Side-chain recognition in a minibinder designed against a biotin attachment protein

The target was the biotin attachment protein of a Chloroflexota bacterium, possibly a single domain of it.

Target sequence: MGMQDATIVRWLKNVGDEVLEGEDLVEIETAKVNEVIKAPVAGALTRLAVAEGQLVNVGALLAEIMEKS

Starting binder sequence: SNNYEIIRRVYLMPDNPDITKAVEEALKKIVELIKKGESDHRIEKEFTDKDGKKFKLIAVAEKEGDSFNVTITIFEGGEAILTPNYIVRKVDQ

Here is the predicted structure of the unmutated complex.
């Protein structure tokens, strides 16, 4: 069980943005539905590891956030 | 502050909220152990999802210089199905 491949539809944030926990980060498309992946923590978005249009598998790194502690 | 930064990596997760929750909880606990200066940075737990599927989680932090490399592995039926990784970095040396 689990999500299959997904395509990155669009990034909703850019590197350098501050994000809140639960804030929308990226829209993806799977075989079943489009989904929006949300920030798991508040912090500064420091890296987008994948590009719009890129096909990614479950377990792929999408982004990095410098968590405020 | 606590003198630590957490590089939070966002992964494409399986469509299973129980796995996501277990990973988040384990990360929080292991970061707390690191911040307290505990020497044992290992968490092992078993959990069951809403459909009755059984999983095992092992989280380990390994010190690399002034940082910790936190690896969380999820097992289903004895096979690793997901291994997200995080960096907990000390800010002031």
């Amino acid at each position: 069980m689990g999500m299959q491949d997904a395509t990155i539809v669009r990034w909703l944030k850019n590197v350098g943005d501050e994000v809140l926990e639960g804030e929308d980060l990226v829209e993806i498309e799977t075989a079943k539905v489009n989904e929006v992946i949300k920030a798991p923590v508040a912090g500064a978005l420091t890296r987008l590891a994948v590009a719009e249009g890129q096909l990614v598998n479950v377990g792929a790194l999408l982004a990095e956030i410098m968590e405020k502690s | 502050s606590n003198n630590y930064e957490i590089i939070r990596r966002v992964y494409l997760m399986p469509d299973n909220p129980d796995i996501t929750k277990a990973v988040e909880e384990a990360l929080k606990k292991i970061v707390e152990l690191i911040k307290k200066g505990e020497s044992d940075h290992r968490i092992e737990k078993e959990f069951t999802d809403k459909d009755g599927k059984k999983f095992k989680l092992i989280a380990v932090a390994e010190k690399e210089g002034d940082s910790f490399n936190v690896t969380i592995t999820i097992f289903e039926g004895g096979e690793a199905i997901l291994t997200p990784n995080y960096i907990v970095r000390k800010v002031d040396q």

All structures and binding effects described here came from computational prediction, not from experiment.

The first design introduced E25→D and E62→K into the binder, and computed binding was essentially unchanged. Position 25 in the helix and position 62 in the third strand made no lasting contact with the target before or after. The starting sequence remained the template, the best design so far and the basis for the next substitutions.

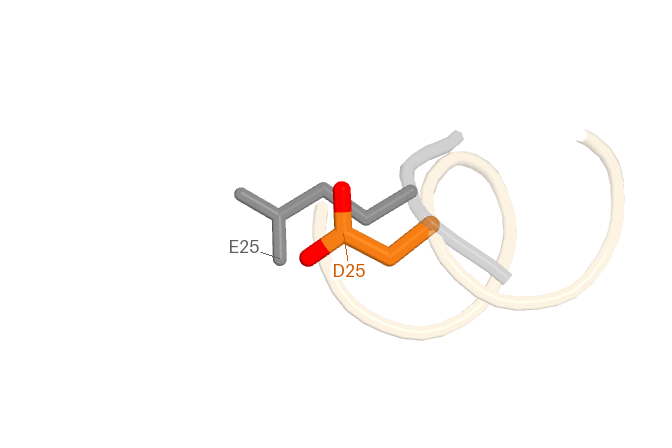
Binder substitution E25→D, with no target residue near enough to draw; close-ups show old side chains in gray, new ones in orange and target residues in blue. Only one of the repeated predictions is pictured each time, with dashes for its possible hydrogen bonds; the description keeps to bonds found in a majority of the models.

The pair N2→D and I6→L was computed to be unfavorable. Position 2 lay in a loop off the interface. In the first strand, leucine kept the side-chain contact and backbone hydrogen bond that I6 had made with target E67, but binder I7 lost target M66 and binder R8 lost its salt bridge to E67. Isoleucine's β-branched shape suits strands and may have helped to position these neighbors.

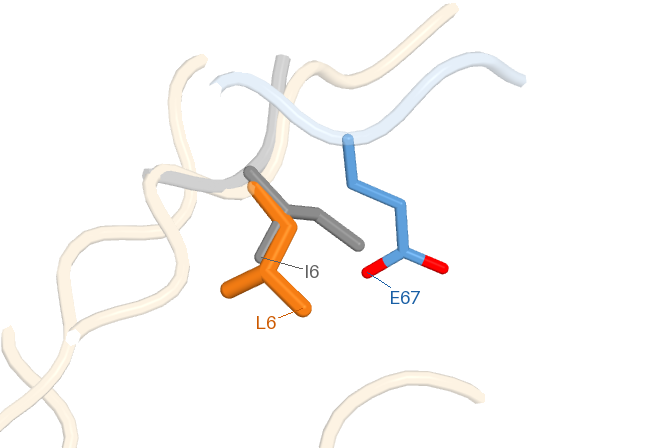
Binder I6→L beside target E67.

With M13→W and E24→V, computed binding went down sharply. Loop residue M13 had grazed target V58, and tryptophan added only a glancing contact with target M3. In the helix, valine gave up a faint contact with target P40. Binder P14 gained target M1, while binder I7, R8 and L12 lost contacts with target M66, I65 and N57, respectively, suggesting that the binder sat less snugly.

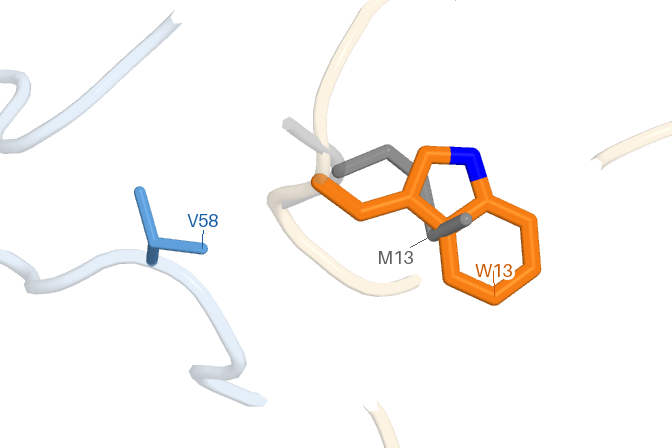
Binder M13→W beside target V58.

Combining L12→I with E24→A was expected to reduce affinity. In the loop after the first strand, L12 lay against target V56, N57, V58 and L62, and its backbone hydrogen-bonded to target G59 and A60. Isoleucine retained all these partners, and alanine lost only the faint contact with target P40, so the contacts did not readily explain the decline.

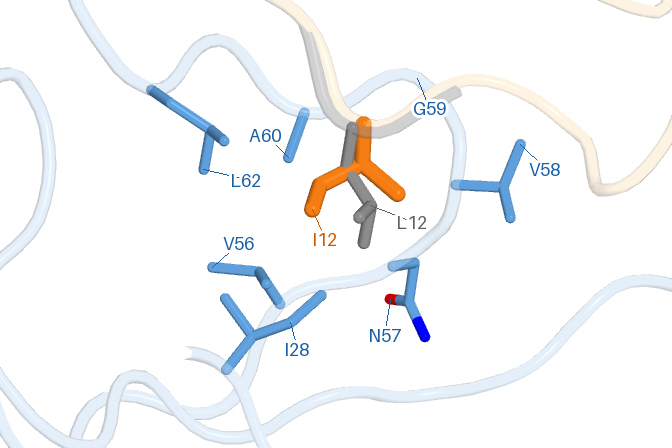
Binder L12→I among target I28, V56, N57, V58, G59, A60 and L62.

Computed binding also went down with E5→M and L82→H. Methionine rested against target M66 as glutamate had, and histidine in the fifth strand brushed target G59 as leucine had. The contacts offered no reason for the loss.

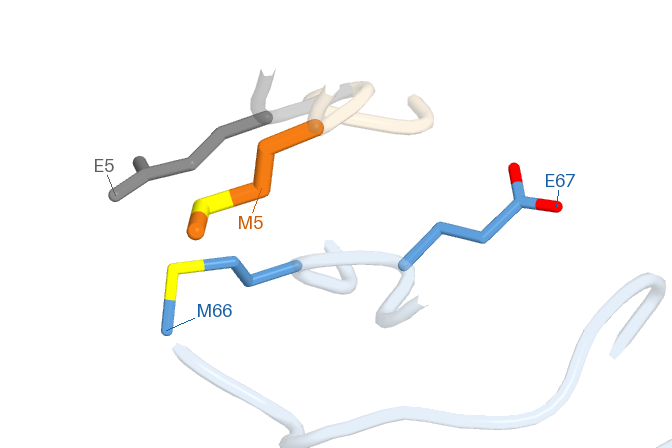
Binder E5→M near target M66 and E67.

The design carrying R8→D and D51→A was computed to be unfavorable. From the first strand, R8 had stretched along target P40, V41 and I65 and formed a salt bridge with target E67. Aspartate kept V41 and the backbone hydrogen bond to I65, but lost the other contacts and placed a negative charge near E67. Since loop position 51 lay off the interface, the shorter side chain and reversed charge at position 8 were the likelier cause.

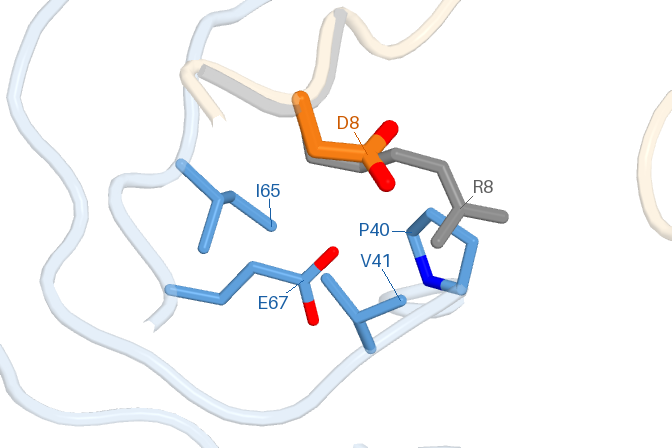
Binder R8→D with target P40, V41, I65 and E67.

Together, G37→Y and N69→P were expected to enhance affinity. Neither the helix position nor the fourth-strand position engaged the target, before or after, and binder I7 even lost its contact with target M66. The contacts left the gain unexplained, although replacing glycine and introducing proline can both restrict a backbone. This design became the template.

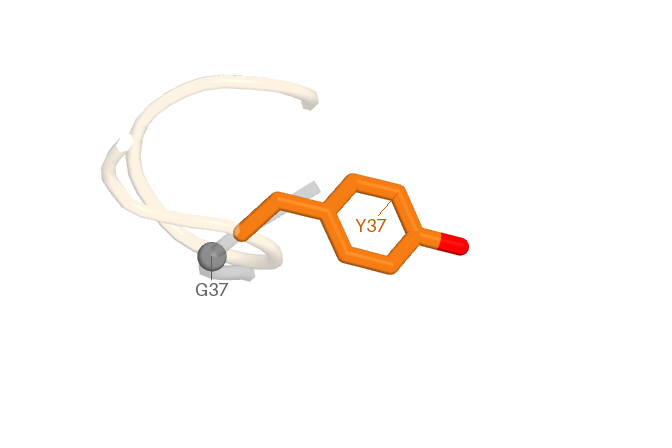
Binder G37→Y, with no target residue close enough to draw.

When I7→R and V10→Q were added, computed binding went down. Arginine lay against target E64, as isoleucine had, without forming a salt bridge. V10 had occupied a nonpolar patch of target P40, A63 and I65. Glutamine kept the backbone hydrogen bonds to target L62 and A63 but traded that patch for target I37, while binder Y11 gained target A60. A polar amide probably suited this site less well than compact valine.

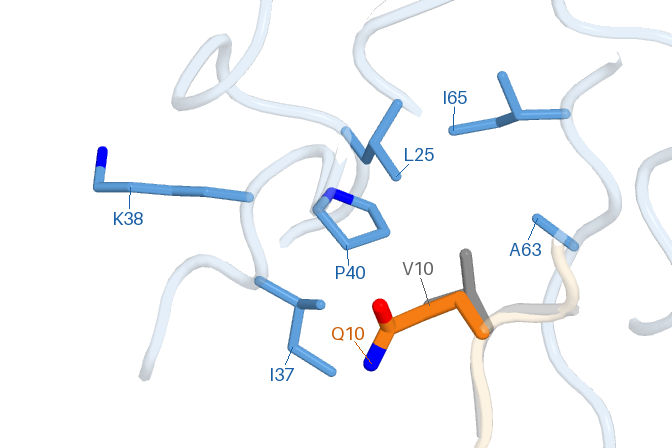
Binder V10→Q among target L25, I37, K38, P40, A63 and I65.

The substitutions Y11→A and L12→H were computed to be strongly unfavorable. Y11, at the end of the first strand, had covered target L61, and L12 had nestled among target V56, V58 and L62. The new complex could not be modelled reliably, so its contacts were unknown. Removing two adjacent hydrophobic surfaces plausibly cost the binder an anchor.

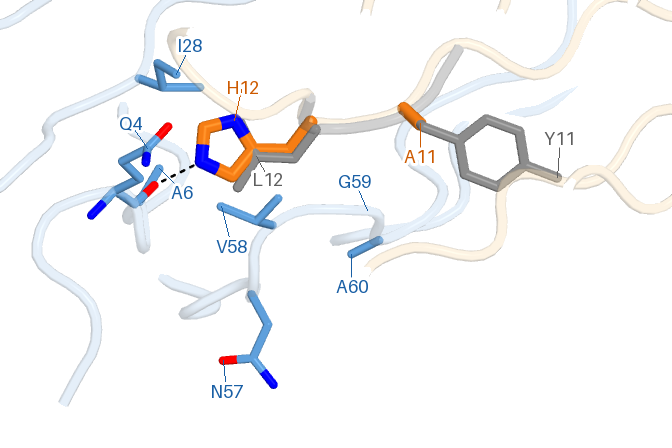
Binder L12→H and Y11→A with target Q4, A6, I28, N57, V58, G59 and A60.

Computed binding went up markedly with D66→N and I87→T. Neither position, one in a loop and one in the sixth strand, held a contact with the target in either design. Elsewhere, however, binder Y4 gained a backbone hydrogen bond to target S69, binder I6 reached the same serine, and binder I7 recovered target M66. The pair seemed to act indirectly, extending the pairing of binder and target strands. Both substitutions joined the template.

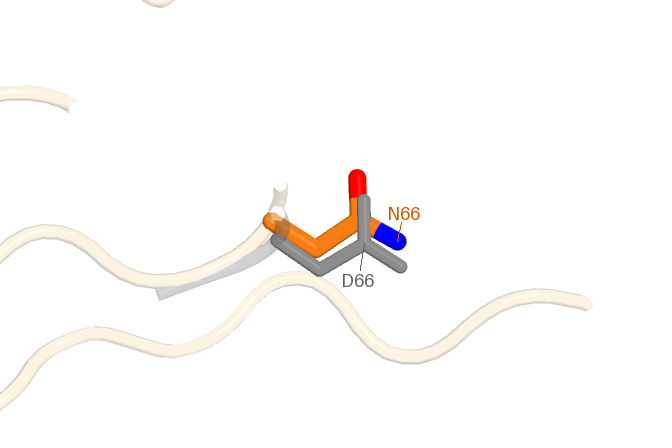
Binder D66→N, with no target residue within drawing range.

On this template, L12→M with K35→F was expected to reduce affinity. Methionine kept the partners of leucine, which now included target A6, and also reached target I28. In the helix, phenylalanine could not supply the hydrogen bond that K35 had made to target S69, and binder Y4 and I6 lost that serine too. Release of this end of the interface may have outweighed the added contact.

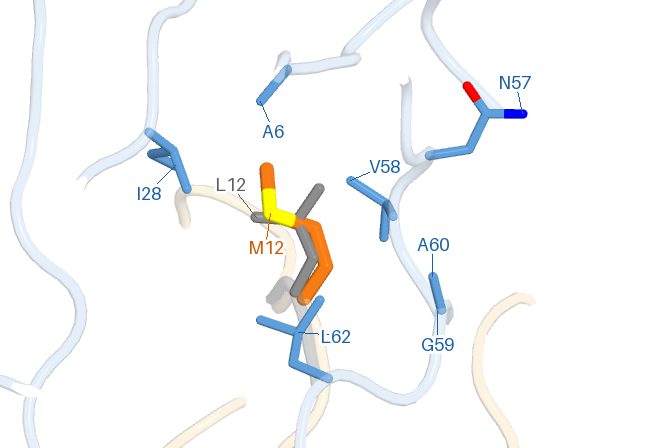
Binder L12→M among target A6, I28, N57, V58, G59, A60 and L62.

The combination of E5→D and Y11→E was computed to be highly unfavorable. Aspartate still met target M66, and glutamate still met target A60 and L61, but binder I6 lost target S69 and binder L12 lost target N57. A carboxylate was probably a poor substitute for an aromatic ring over nonpolar side chains.

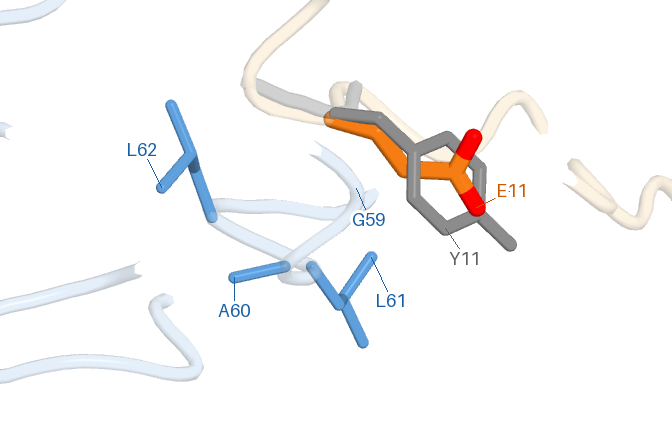
Binder Y11→E near target G59, A60, L61 and L62.

With E5→P and P14→A, computed binding went down steeply. The contact of position 5 with target M66 became marginal, as did that of loop position 14 with target V58. Binder Y4, I6 and K35 all lost target S69. Proline lacks a backbone NH and may have distorted the strand, while its removal from position 14 may have loosened the loop.

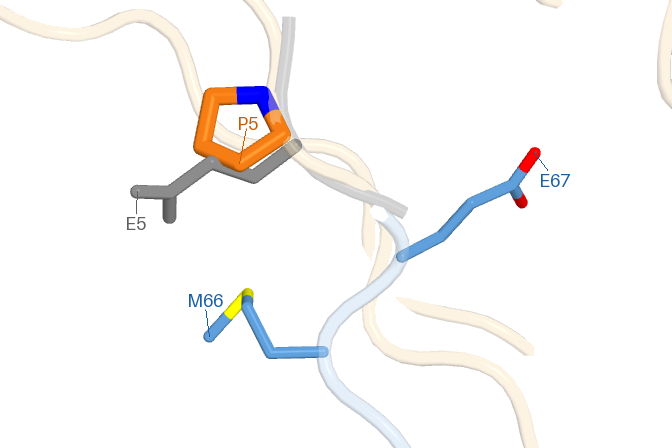
Binder E5→P beside target M66 and E67.

The pair Y4→F and I7→V was computed to be about neutral, and the template was retained. Valine, also β-branched, preserved the contacts with target E64 and M66. Phenylalanine only skimmed target S69 and lacked the backbone hydrogen bond of Y4, which suggested that this bond was dispensable on its own.

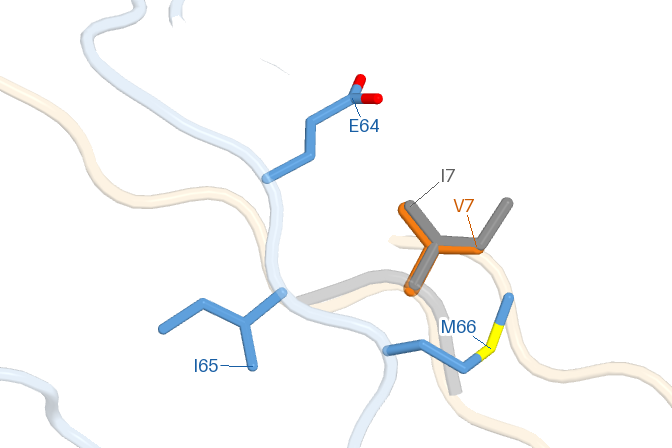
Binder I7→V with target E64, I65 and M66.

Introducing R9→F and V10→I was expected to reduce affinity greatly. In the first strand, R9 had lain across target L61 and E64 and formed a salt bridge with the latter. Phenylalanine kept both contacts but could not pair with the charge. Isoleucine retained the partners of V10, yet binder I7 lost target E64, and binder Y4 and I6 lost target S69. The missing salt bridge, extra bulk at position 10, or both could have been responsible.

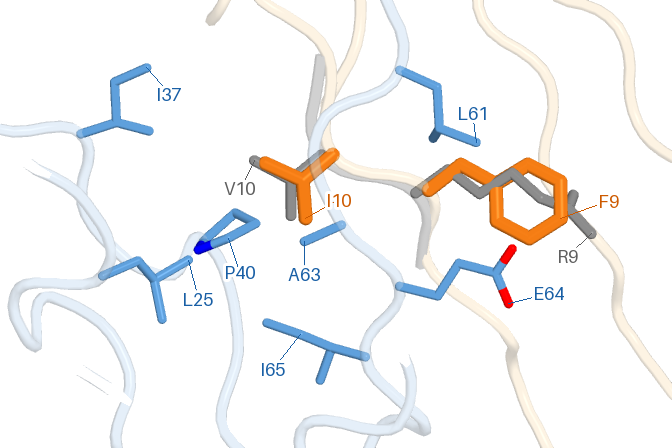
Binder V10→I and R9→F with target L25, I37, P40, L61, A63, E64 and I65.

Computed binding went down substantially with Y11→I and M13→V. Isoleucine still touched target A60 and L61, while valine brushed target V58 but no longer M3. Binder I6 lost target S69. These modest changes explained little of so large a decline, though hydrophobicity at these positions was apparently not enough.

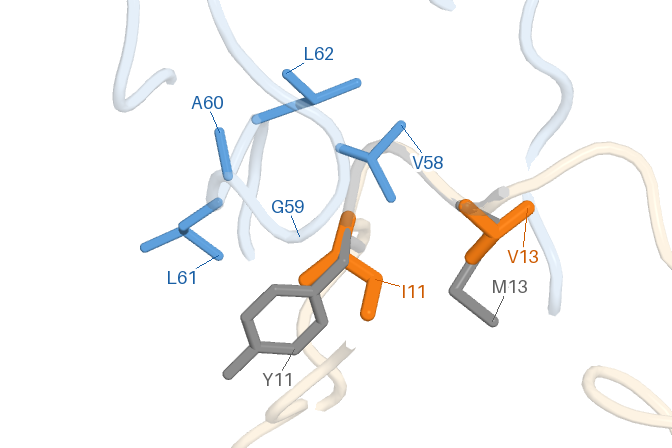
Binder Y11→I and M13→V near target V58, G59, A60, L61 and L62.

Placing tyrosine at two positions, E5→Y and R9→Y, was computed to be very unfavorable. The rings kept the contacts with target M66 and with target L61 and E64, respectively, but the salt bridge to E64 disappeared. Binder I7 also lost target M66, and binder L12 lost target A6. As with phenylalanine, the result was consistent with a preference for positive charge at position 9.

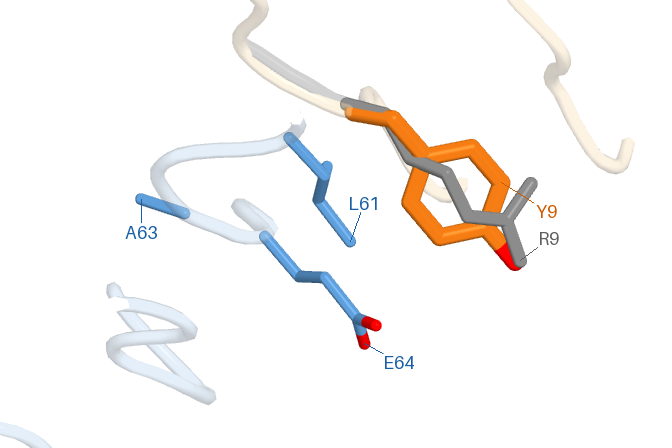
Binder R9→Y beside target L61, A63 and E64.

The design with P84→L and T87→I was expected to reduce affinity. Neither loop position 84 nor strand position 87 engaged the target, so the contacts gave no explanation. Restoring isoleucine may have undone part of the earlier gain, but the simultaneous loss of proline prevented crediting T87 alone.

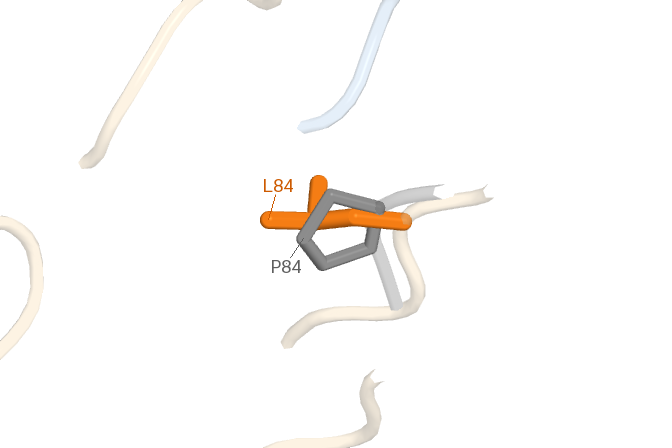
Binder P84→L, with no target residue near enough to show.

With E5→A and Y11→F, computed binding went down. Alanine scarcely reached target M66, and binder Y4 and I6 lost target S69. Phenylalanine kept target A60 and L61. The shortened side chain at position 5 may have loosened that end of the strand, although a role for the tyrosine hydroxyl could not be excluded.

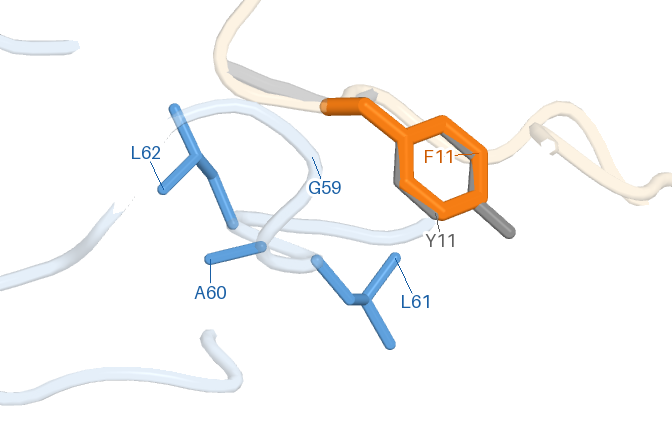
Binder Y11→F near target G59, A60, L61 and L62.

The best design overall carried G37→Y, D66→N, N69→P and I87→T. It was expected to enhance affinity greatly over the starting binder, and its interface was predicted with confidence, although none of the four new side chains made a lasting contact with the target.

Final binder sequence: SNNYEIIRRVYLMPDNPDITKAVEEALKKIVELIKKYESDHRIEKEFTDKDGKKFKLIAVAEKEGNSFPVTITIFEGGEAILTPNYTVRKVDQ

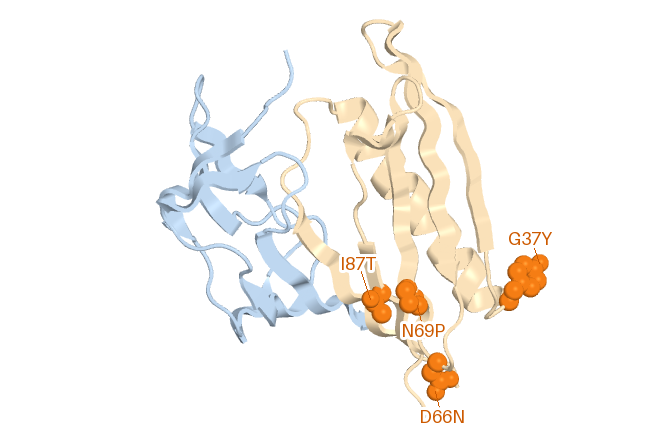
The final complex, with the target in pale blue, the binder in pale orange and the side chains that differ from the start as orange spheres.

The predictions favored a binder whose first strand and following loop paired, backbone to backbone, with the target from G59 to S69. Along it, they favored arginines at positions 8 and 9 opposite target E67 and E64, a compact valine at 10 against target P40, A63 and I65, tyrosine at 11 over target A60 and L61, and leucine at 12 among target V56, V58 and L62. The best design also kept β-branched I6 and I7, with valine tolerated at 7, along with E5 against target M66, P14 against target V58, D15 against target G2 and M3, and K35 hydrogen-bonded to target S69.

The predictions disfavored designs with an acid at position 8 or 11, an aromatic ring at 9, a larger or polar residue at 10, proline at 5, or any tested replacement for L12. Because substitutions came in pairs, these individual preferences remained inferences. The computed gains came from preserving the contact strand while changing residues away from the interface.